# Substitutions in an antibody Fv against HPr

The target is the bacterial phosphocarrier protein HPr.

Target sequence: MIETKIKIINKLGLHARASAKFVSTTSRFQSHIEVIKDSQTVNGKSIMGVMMLAANKGCELTLRIEGPDEVEMEKAVVDLINNCFGEPE

Starting Fv, numbered sequentially along each chain: VH: EVQLVQSGAEVKKPGESLKISCKGSGYDFEYYAIGWVRQMPGKGLEWMGIIYIFFDITRYSPSFQGQVTISADKSITTAYLQWSSLKASDTAMYYCARLPTYYNPDSLHWGQGTLVTVSS VL: DIVMTQTPLSSPVTLGQPASISCRSSQSVKNFSGTTYLYWLQQRPGQPPRLLIYEASKRVSGVPDRFSGSGAGTDFTLKISRVEAEDVGVYYCMQSMRFPYTFGGGTKVEIK

Predicted complex (target, then binder):
Amino acid sequence: MIETKIKIINKLGLHARASAKFVSTTSRFQSHIEVIKDSQTVNGKSIMGVMMLAANKGCELTLRIEGPDEVEMEKAVVDLINNCFGEPE
Amino acid sequence: EVQLVQSGAEVKKPGESLKISCKGSGYDFEYYAIGWVRQMPGKGLEWMGIIYIFFDITRYSPSFQGQVTISADKSITTAYLQWSSLKASDTAMYYCARLPTYYNPDSLHWGQGTLVTVSS
Amino acid sequence: DIVMTQTPLSSPVTLGQPASISCRSSQSVKNFSGTTYLYWLQQRPGQPPRLLIYEASKRVSGVPDRFSGSGAGTDFTLKISRVEAEDVGVYYCMQSMRFPYTFGGGTKVEIK
């Protein structure tokens, strides 16, 4: 199991388009992922779950990942977030 | 229909290089990971490594790290397994396999196999 | 690495009789969400492997219901309720909970 803390850095945060990219990325892997904000835990493969977090720029998330490709999933998700979900800002 | 079609059987000598192929069709090639499995004559199955094509991430089982190269060419929907210098102990059947995803957990598809024979 | 231990190595069976294959993992193959990364594969003579069972107990579409998987934790079983001639081959369990993914040593099912 991998547990990683990461900060949202894109201007709009986990809005609809960013959340769709998040779930598109996580859904390519077999491993399970939970996304934790404060005391709220959501399924990181559910677009509705991820959007309900309402994670804005500067929020710290905890990613809990476990499964066959947990290392590769963590890398792909961390890279996506640190690249602002492919948004210019 | 999902298909994985592998290149034909190879007869090689020790020290020669070899690159075998696995062409995927009937699905979104980049969406799925491709792995390679070795079956030595009369033996069981061993995972060699996996390529996550969309992310360009390759992972090798420890006993195969540095022994082979796994790659893919998205433009022709083909994955590869390559040796720079074959050994007699590389004689085996080699399978490619398309790995399951979260949405397709029952979807483990296999190529027909490529027999590689390495002898002097 | 997770070691997968299969028994028996060979299972000669009279047509129409049951067969039972055991697979034991050296550590849990279940993640925190409850998903069990345990597979059963069939390899008929001269053919590539074929997936029969995923998540320990779920049959792939098109696999006959005479095949059933069960188990939890580290102990898993594949049963064939009535063996048919087409069931001859080698059966492998496989885990994908932790890389490198590993197979059991195989169980040869044959008609006696």

All structures and outcomes here are computed predictions, and none has been tested by experiment.

## Heavy Y31D

Heavy Y31, in CDR-H1, rests against target R28, and aspartate replaces its ring with a negative charge. Basically, Y31D leaves predicted binding about where it was, so the starting design remains the incumbent, the best so far.

Heavy D31 forms a salt bridge with target R28, while light F32 loses contact with target M1, R64 and I65. The charge pair may only make up for the lost packing.

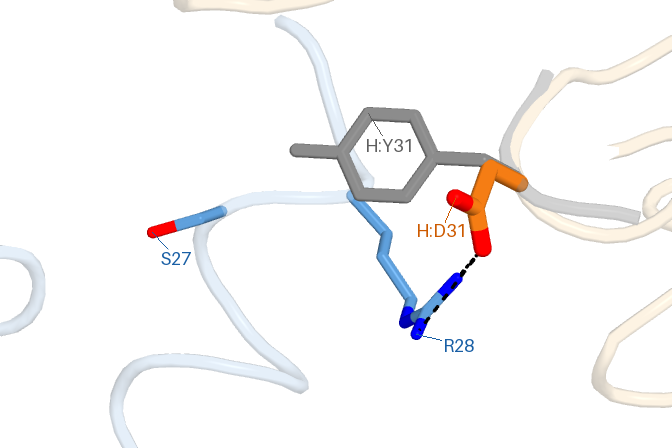
Heavy Y31D near target S27 and R28, with the old side chain gray, the new one orange and target residues blue. Each close-up shows one of several predicted models, with close polar atoms joined by dashes; the text goes by what most predictions agree on, which may be fewer bonds.

## Light F32D/M97F

Light F32, in CDR-L1, lies across target M1 and strand residues H32, E34, R64, I65 and E66, and its backbone hydrogen-bonds to E66. Light M97, in CDR-L3, also touches target E66. Predicted affinity following F32D/M97F turns out far lower.

Neither new residue can be placed with confidence. Trading a broad ring for an acid near target E34 and E66 is a plausible cause, though the two substitutions cannot be separated.

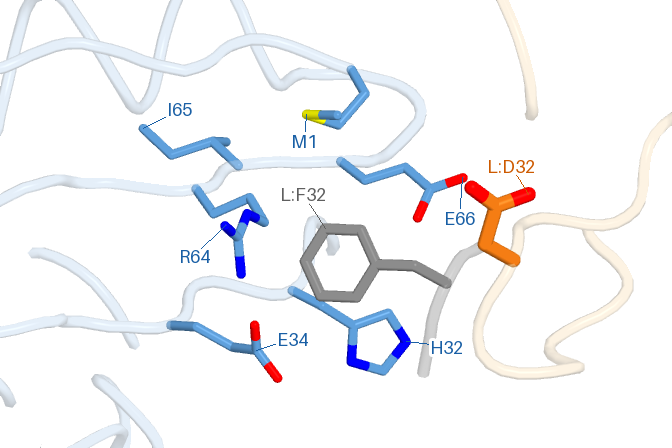
Light F32D with target M1, H32, E34, R64, I65 and E66.

## Heavy F55R

Heavy F55, in CDR-H2, nestles among target T25, R28, F29 and A76. There is reason to expect that F55R makes binding weaker.

The arginine has no reliable modelled position. It probably suits this site poorly because it brings a positive charge near target R28 and the nonpolar F29 and A76.

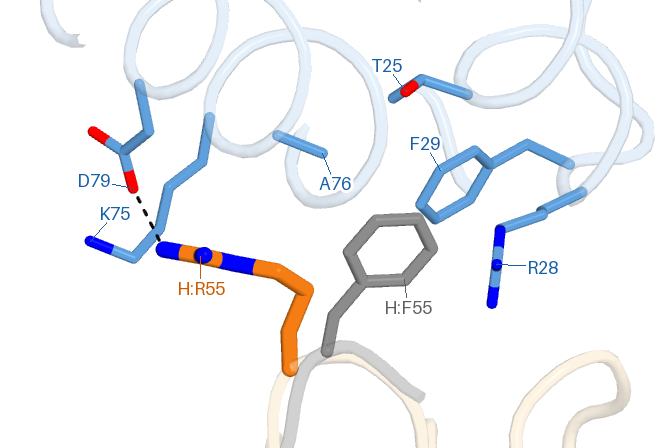
Heavy F55R with target T25, R28, F29 and A76.

## Heavy I57Y

Heavy I57, also in CDR-H2, leans on E72 and K75 in a target helix. The I57Y variant is predicted to bind more strongly, and it becomes the incumbent.

Tyrosine keeps those contacts, reaches target A76, and hydrogen-bonds to the A76 backbone and to target D79. The likely advantage is reach: the ring covers more of the helix and carries a hydroxyl to polar partners.

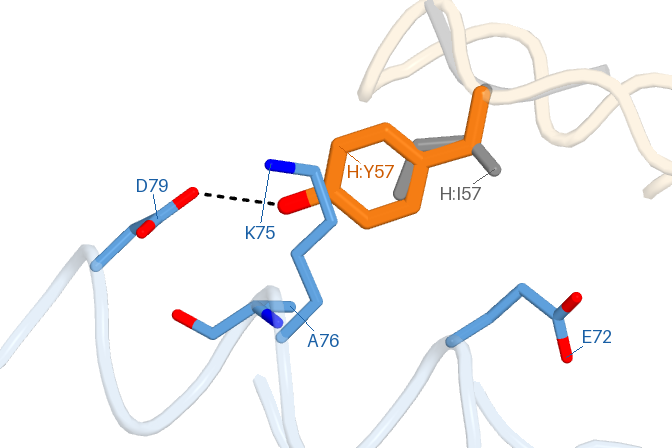
Heavy I57Y with target E72, K75, A76 and D79.

## Light M97N

Light M97 lies against target E66, and asparagine is shorter and more polar. For M97N, the prediction is weakened binding relative to the incumbent.

Light N97 leaves target E66 and only grazes G67 and P68. Methionine's long, flexible side chain seems useful for reaching the glutamate, whose carbon atoms offer a packing surface despite its charge.

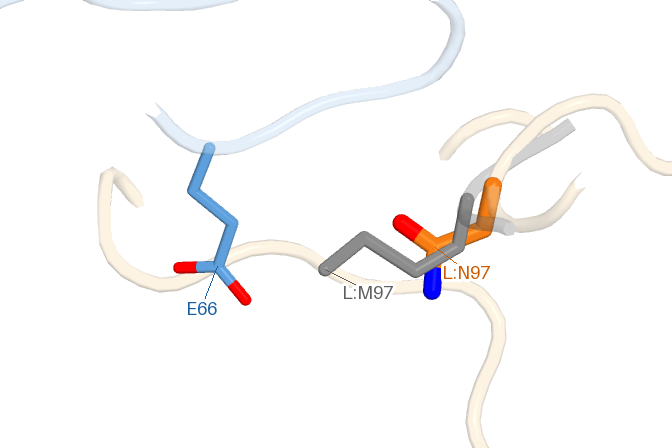
Light M97N beside target E66.

## Heavy T101A

Heavy T101, in CDR-H3, makes only glancing contact with target Q30. The predicted binding outcome for T101A, compared with the incumbent, is a loss.

Alanine brushes target S27, R28 and Q30. Heavy Y102 gains a backbone hydrogen bond to target S27, but heavy P100 loses one to target Q30, and light S96 leaves target P68. Threonine may help shape the loop even while touching little itself.

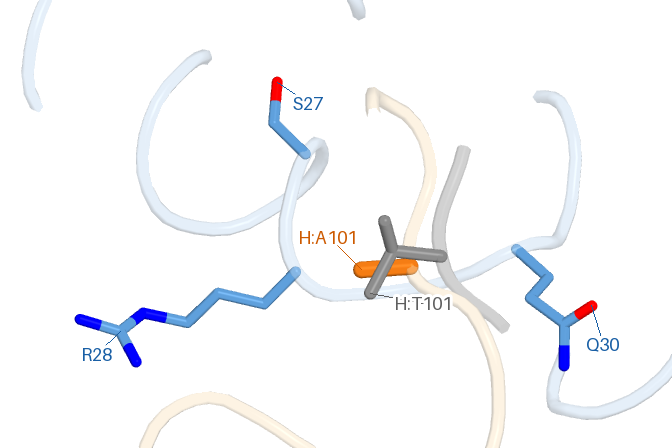
Heavy T101A with target S27, R28 and Q30.

## Heavy E30D/F55I

Heavy E30, in CDR-H1, just reaches target R28, while heavy F55 contacts target T25, R28, F29 and A76. Basically, E30D/F55I pushes predicted binding upward, and both substitutions join heavy I57Y in the incumbent.

Heavy D30 stays peripheral, and heavy I55 settles against target E72 and A76. Heavy F54 gains contact with target F29 and heavy T101 with target R28, although heavy P100 loses its backbone hydrogen bond to target Q30. A smaller, still nonpolar residue at heavy 55 may let its neighbours move in, but neither substitution is tested alone.

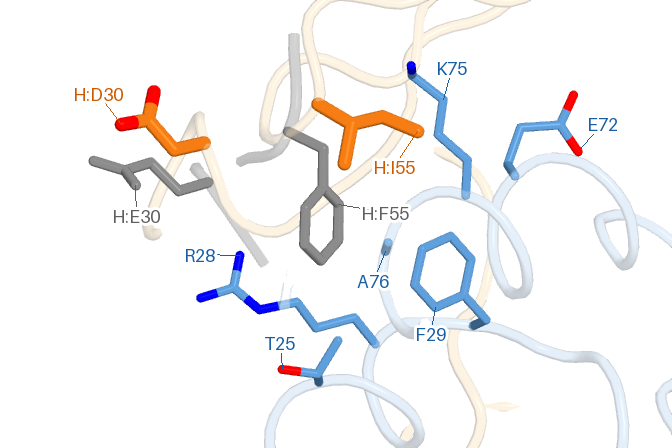
Heavy E30D/F55I with target T25, R28, F29, E72 and A76.

## Light F32N/M97Y

Light F32 covers the target patch around H32 and E66, and light M97 meets that same glutamate. Computed affinity following F32N/M97Y turns out far lower.

Light N32 touches and hydrogen-bonds to target E66 but gives up the rest of the patch. Light Y97 only skims target E66, G67 and P68, and light N31 loses its bond to the E66 backbone. A small polar contact seems a poor exchange for broad aromatic packing, though M97Y may share the cost.

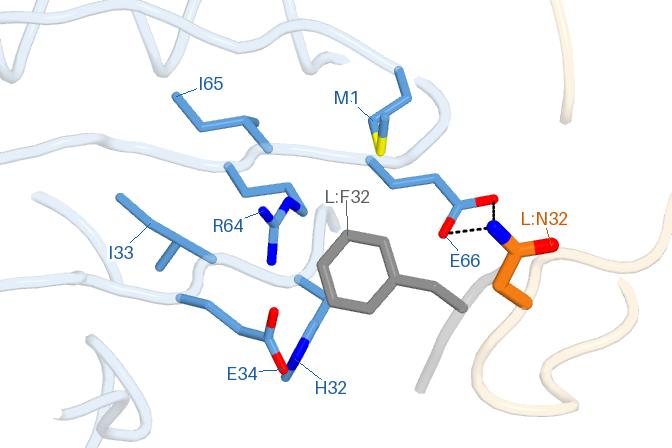
Light F32N with target M1, H32, E34, R64, I65 and E66.

## Heavy Y103F/light S33T

Heavy Y103, in CDR-H3, touches and hydrogen-bonds to target S27, and light S33, in CDR-L1, sits against target H32. There is reason to expect that this pair weakens binding.

Heavy F103 keeps the packing but lacks the hydroxyl for the bond. Light T33 adds a hydrogen bond to target H32, while light N31 loses its bond to target E66 and heavy Y102 leaves target S27. The losses may outweigh the new bond, with each substitution's share unknown.

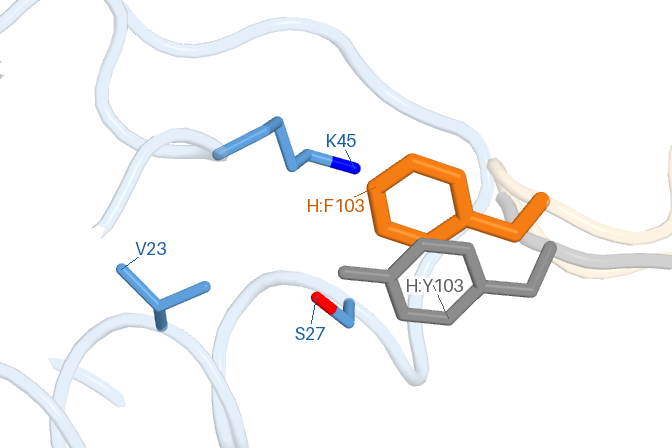
Heavy Y103F with target V23, S27 and K45.

## Light F32R/M97F

Here arginine replaces the light F32 ring that spans the target strands, and phenylalanine replaces light M97 beside target E66. The F32R/M97F variant is expected to bind far less strongly.

Light R32 contacts only target E66, with no salt bridge, and light F97 hardly reaches target G67 and P68. Light N31 again loses its hydrogen bond. Acidic, neutral and basic replacements at light 32 all fare badly, suggesting that the ring matters, but each comes with an aromatic residue at light 97.

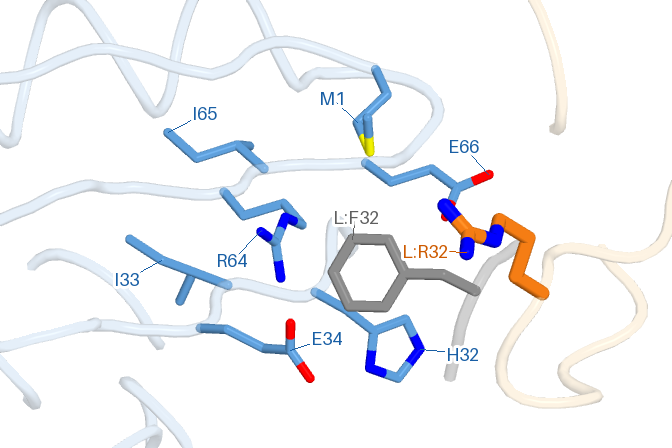
Light F32R with target M1, H32, E34, R64, I65 and E66.

## Light Y37M/Y101L

Light Y37, in CDR-L1, and light Y101, in CDR-L3, both press on target P68. They hydrogen-bond to the target backbone at Q30 and P68, respectively. Against the incumbent, the modelled binding outcome for Y37M/Y101L is a loss.

Both bonds disappear. Leucine still touches target P68, methionine scarcely meets target Q30, and light N31 comes away from target E66. New contacts, including light S96 to target Q30 and light F99 to target P68, apparently cannot replace tyrosines that both pack and bond.

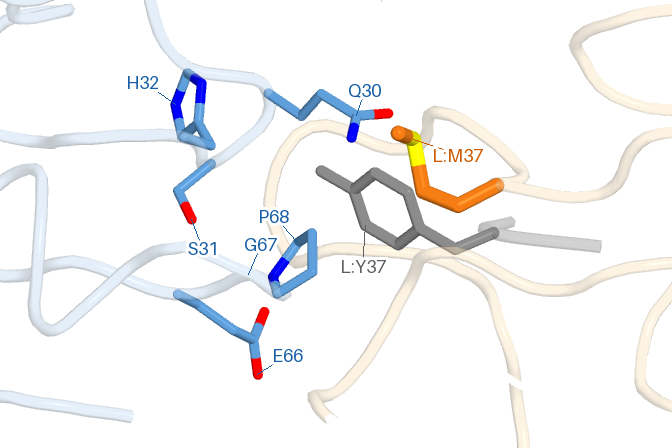
Light Y37M with target Q30, H32, E66 and P68.

## Heavy T101Y

In the incumbent, heavy T101 sits against target R28, and tyrosine adds considerable bulk. Basically, T101Y pushes predicted binding sharply downward.

The ring still contacts target R28. Heavy I55 loses target A76, while heavy P100 regains its bond to target Q30. These changes do not explain so large a drop. With alanine also unfavorable, the loop may need something close to threonine's size and shape.

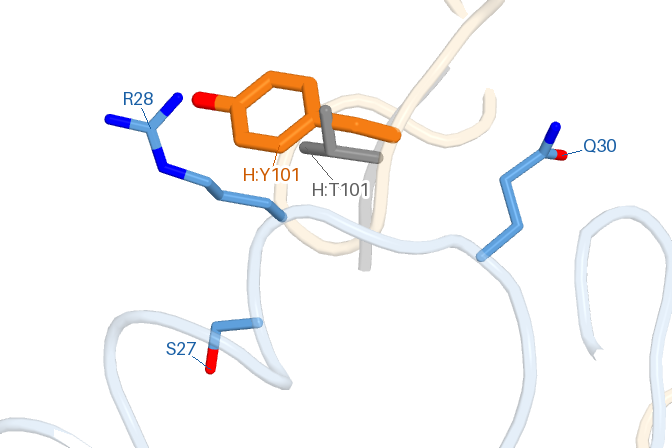
Heavy T101Y with target S27, R28 and Q30.

## Light Y39I

Light Y39, in CDR-L1, hydrogen-bonds to target Q30. Predicted affinity following Y39I turns out essentially unchanged, and the incumbent keeps its tyrosine.

Isoleucine makes no consistent target contact, while light Y37 gains contact with target G67. The original bond may be worth little, as is common when water can stand in, or the new packing may compensate.

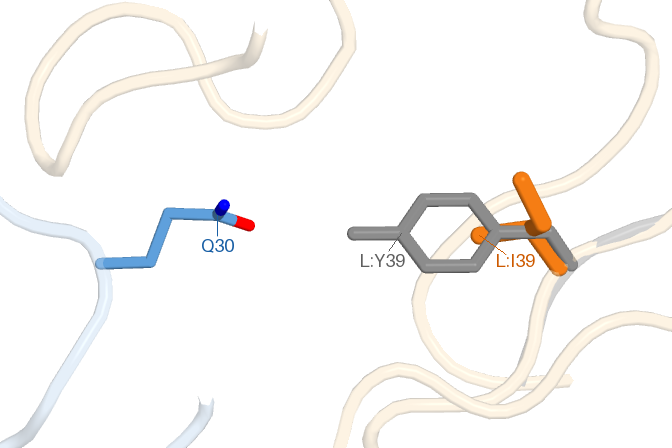
Light Y39I beside target Q30.

## Heavy Y31R

Heavy Y31 lays its ring against target R28, and this variant puts an arginine in its place. There is reason to expect that Y31R makes binding weaker.

The two positive charges now sit close together, and heavy T101 loses its contact with target R28. Repulsion and lost packing are the likely causes, despite added contacts with target Q30 and G67 elsewhere.

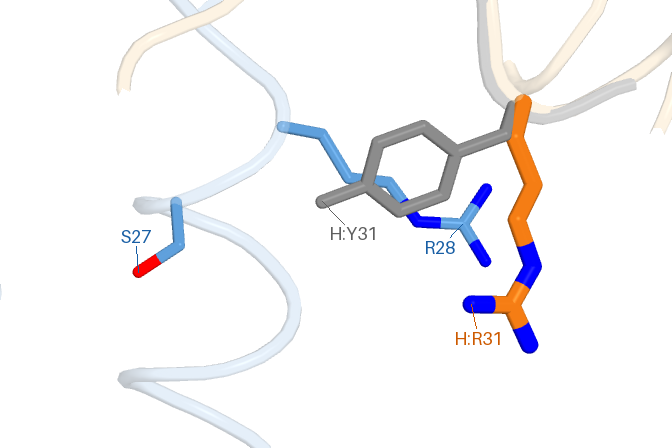
Heavy Y31R with target S27 and R28.

## Heavy Y31H/Y52F

Heavy Y31 contacts target R28, and heavy Y52, in CDR-H2, lies against target D69 and E72. The Y31H/Y52F variant is predicted to bind less strongly.

Histidine touches and hydrogen-bonds to target R28, and phenylalanine keeps both acidic neighbours, though heavy T101 loses R28. The contacts offer no clear explanation, and either the smaller ring or the missing hydroxyl could be responsible.

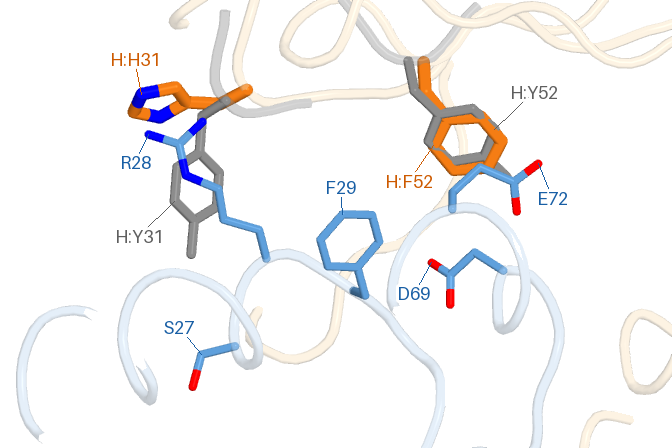
Heavy Y31H/Y52F with target R28, F29, D69 and E72.

## Heavy Y31E/Y57R

Heavy Y31 rests on target R28, and heavy Y57 on target E72 and K75. Both become charged residues. The computed binding outcome for Y31E/Y57R, set against the incumbent, is a loss.

Heavy E31 forms a salt bridge with target R28, and heavy R57 forms one with target E72 while still touching K75. Charged groups must shed water to pair, so these bridges may return less than the rings they replace. Either substitution could carry the cost.

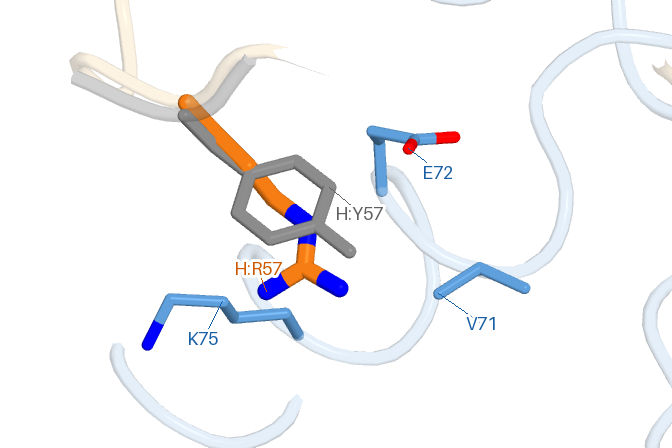
Heavy Y57R with target V71, E72 and K75.

## Light N31V/S33T

Light N31, in CDR-L1, touches target E66 and hydrogen-bonds to its backbone, while light S33 rests against target H32. For N31V/S33T, the prediction is weakened binding relative to the incumbent.

Valine contacts target H32 and E66, but its side chain cannot make the bond. Light T33 and Y37 each gain a hydrogen bond to target H32, yet light F32 loses its contact with that histidine, and heavy Y103 loses its bond to target S27. The new bonds apparently do not repay these losses, and neither substitution is isolated.

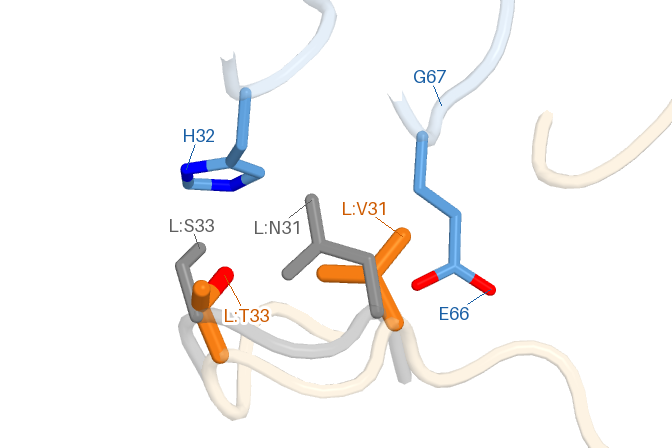
Light N31V/S33T with target H32, E66 and G67.

## Heavy Y31D on the E30D/F55I/I57Y background

Aspartate again replaces the heavy Y31 ring that meets target R28, now in the updated incumbent. Basically, Y31D pushes predicted binding downward here.

The salt bridge with target R28 forms as before, with no other contact changes to explain the difference. Perhaps the ring matters more once the neighbouring residues have repacked. A substitution that is neutral in one background need not be neutral in another.

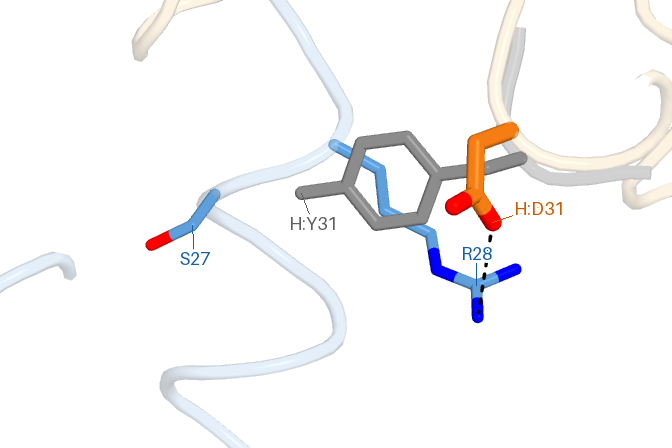
Heavy Y31D with target S27 and R28.

## Heavy E30D/F55I/I57Y in the whole complex

The best design overall carries heavy E30D/F55I/I57Y and an unchanged light chain. It is predicted to bind far better than the start, with moderate confidence in the modelled interface.

Final sequence: VH: EVQLVQSGAEVKKPGESLKISCKGSGYDFDYYAIGWVRQMPGKGLEWMGIIYIFIDYTRYSPSFQGQVTISADKSITTAYLQWSSLKASDTAMYYCARLPTYYNPDSLHWGQGTLVTVSS VL: DIVMTQTPLSSPVTLGQPASISCRSSQSVKNFSGTTYLYWLQQRPGQPPRLLIYEASKRVSGVPDRFSGSGAGTDFTLKISRVEAEDVGVYYCMQSMRFPYTFGGGTKVEIK

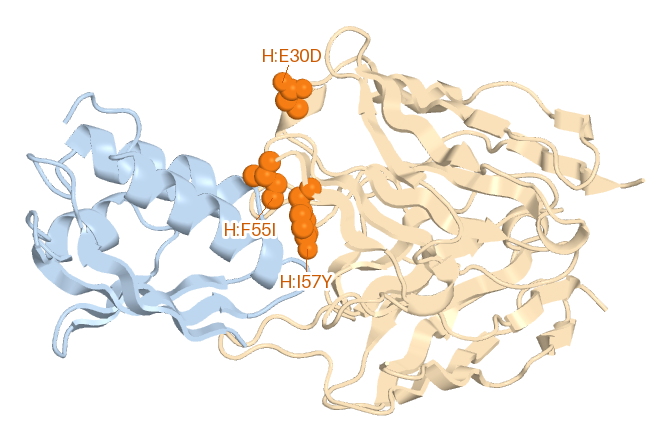
The whole final complex, with the target pale blue, the binder pale orange and the heavy E30D/F55I/I57Y side chains as orange spheres.

## What this target wants from a binder

On the light chain, the predictions favor an aromatic ring at position 32, spread over the target strands, and a flexible methionine at 97 beside target E66. Every variant that replaces both fares far worse, and asparagine at light 97 is unfavorable by itself. They also favor keeping residues that both pack and hydrogen-bond: light N31 at target E66, light Y37 and Y101 around target Q30 and P68, and heavy Y103 at target S27. That evidence comes from paired substitutions, so the individual shares are uncertain. Light Y39 appears more tolerant.

On the heavy chain, the predictions favor tyrosine at 57 against target E72 and K75, although its hydrogen bonds to target A76 and D79 do not persist in the final model. Heavy 55 suits a nonpolar side chain, with isoleucine doing best in the company of heavy D30. Around target R28, the preferred residues are tyrosine at heavy 31 and threonine at heavy 101.

The predictions argue against arginine at heavy 31 or 55, and against shrinking heavy 101 or, especially, giving it a bulky ring. They also discourage trading a packed ring for a salt bridge, since none of the variants making that exchange improves on the incumbent.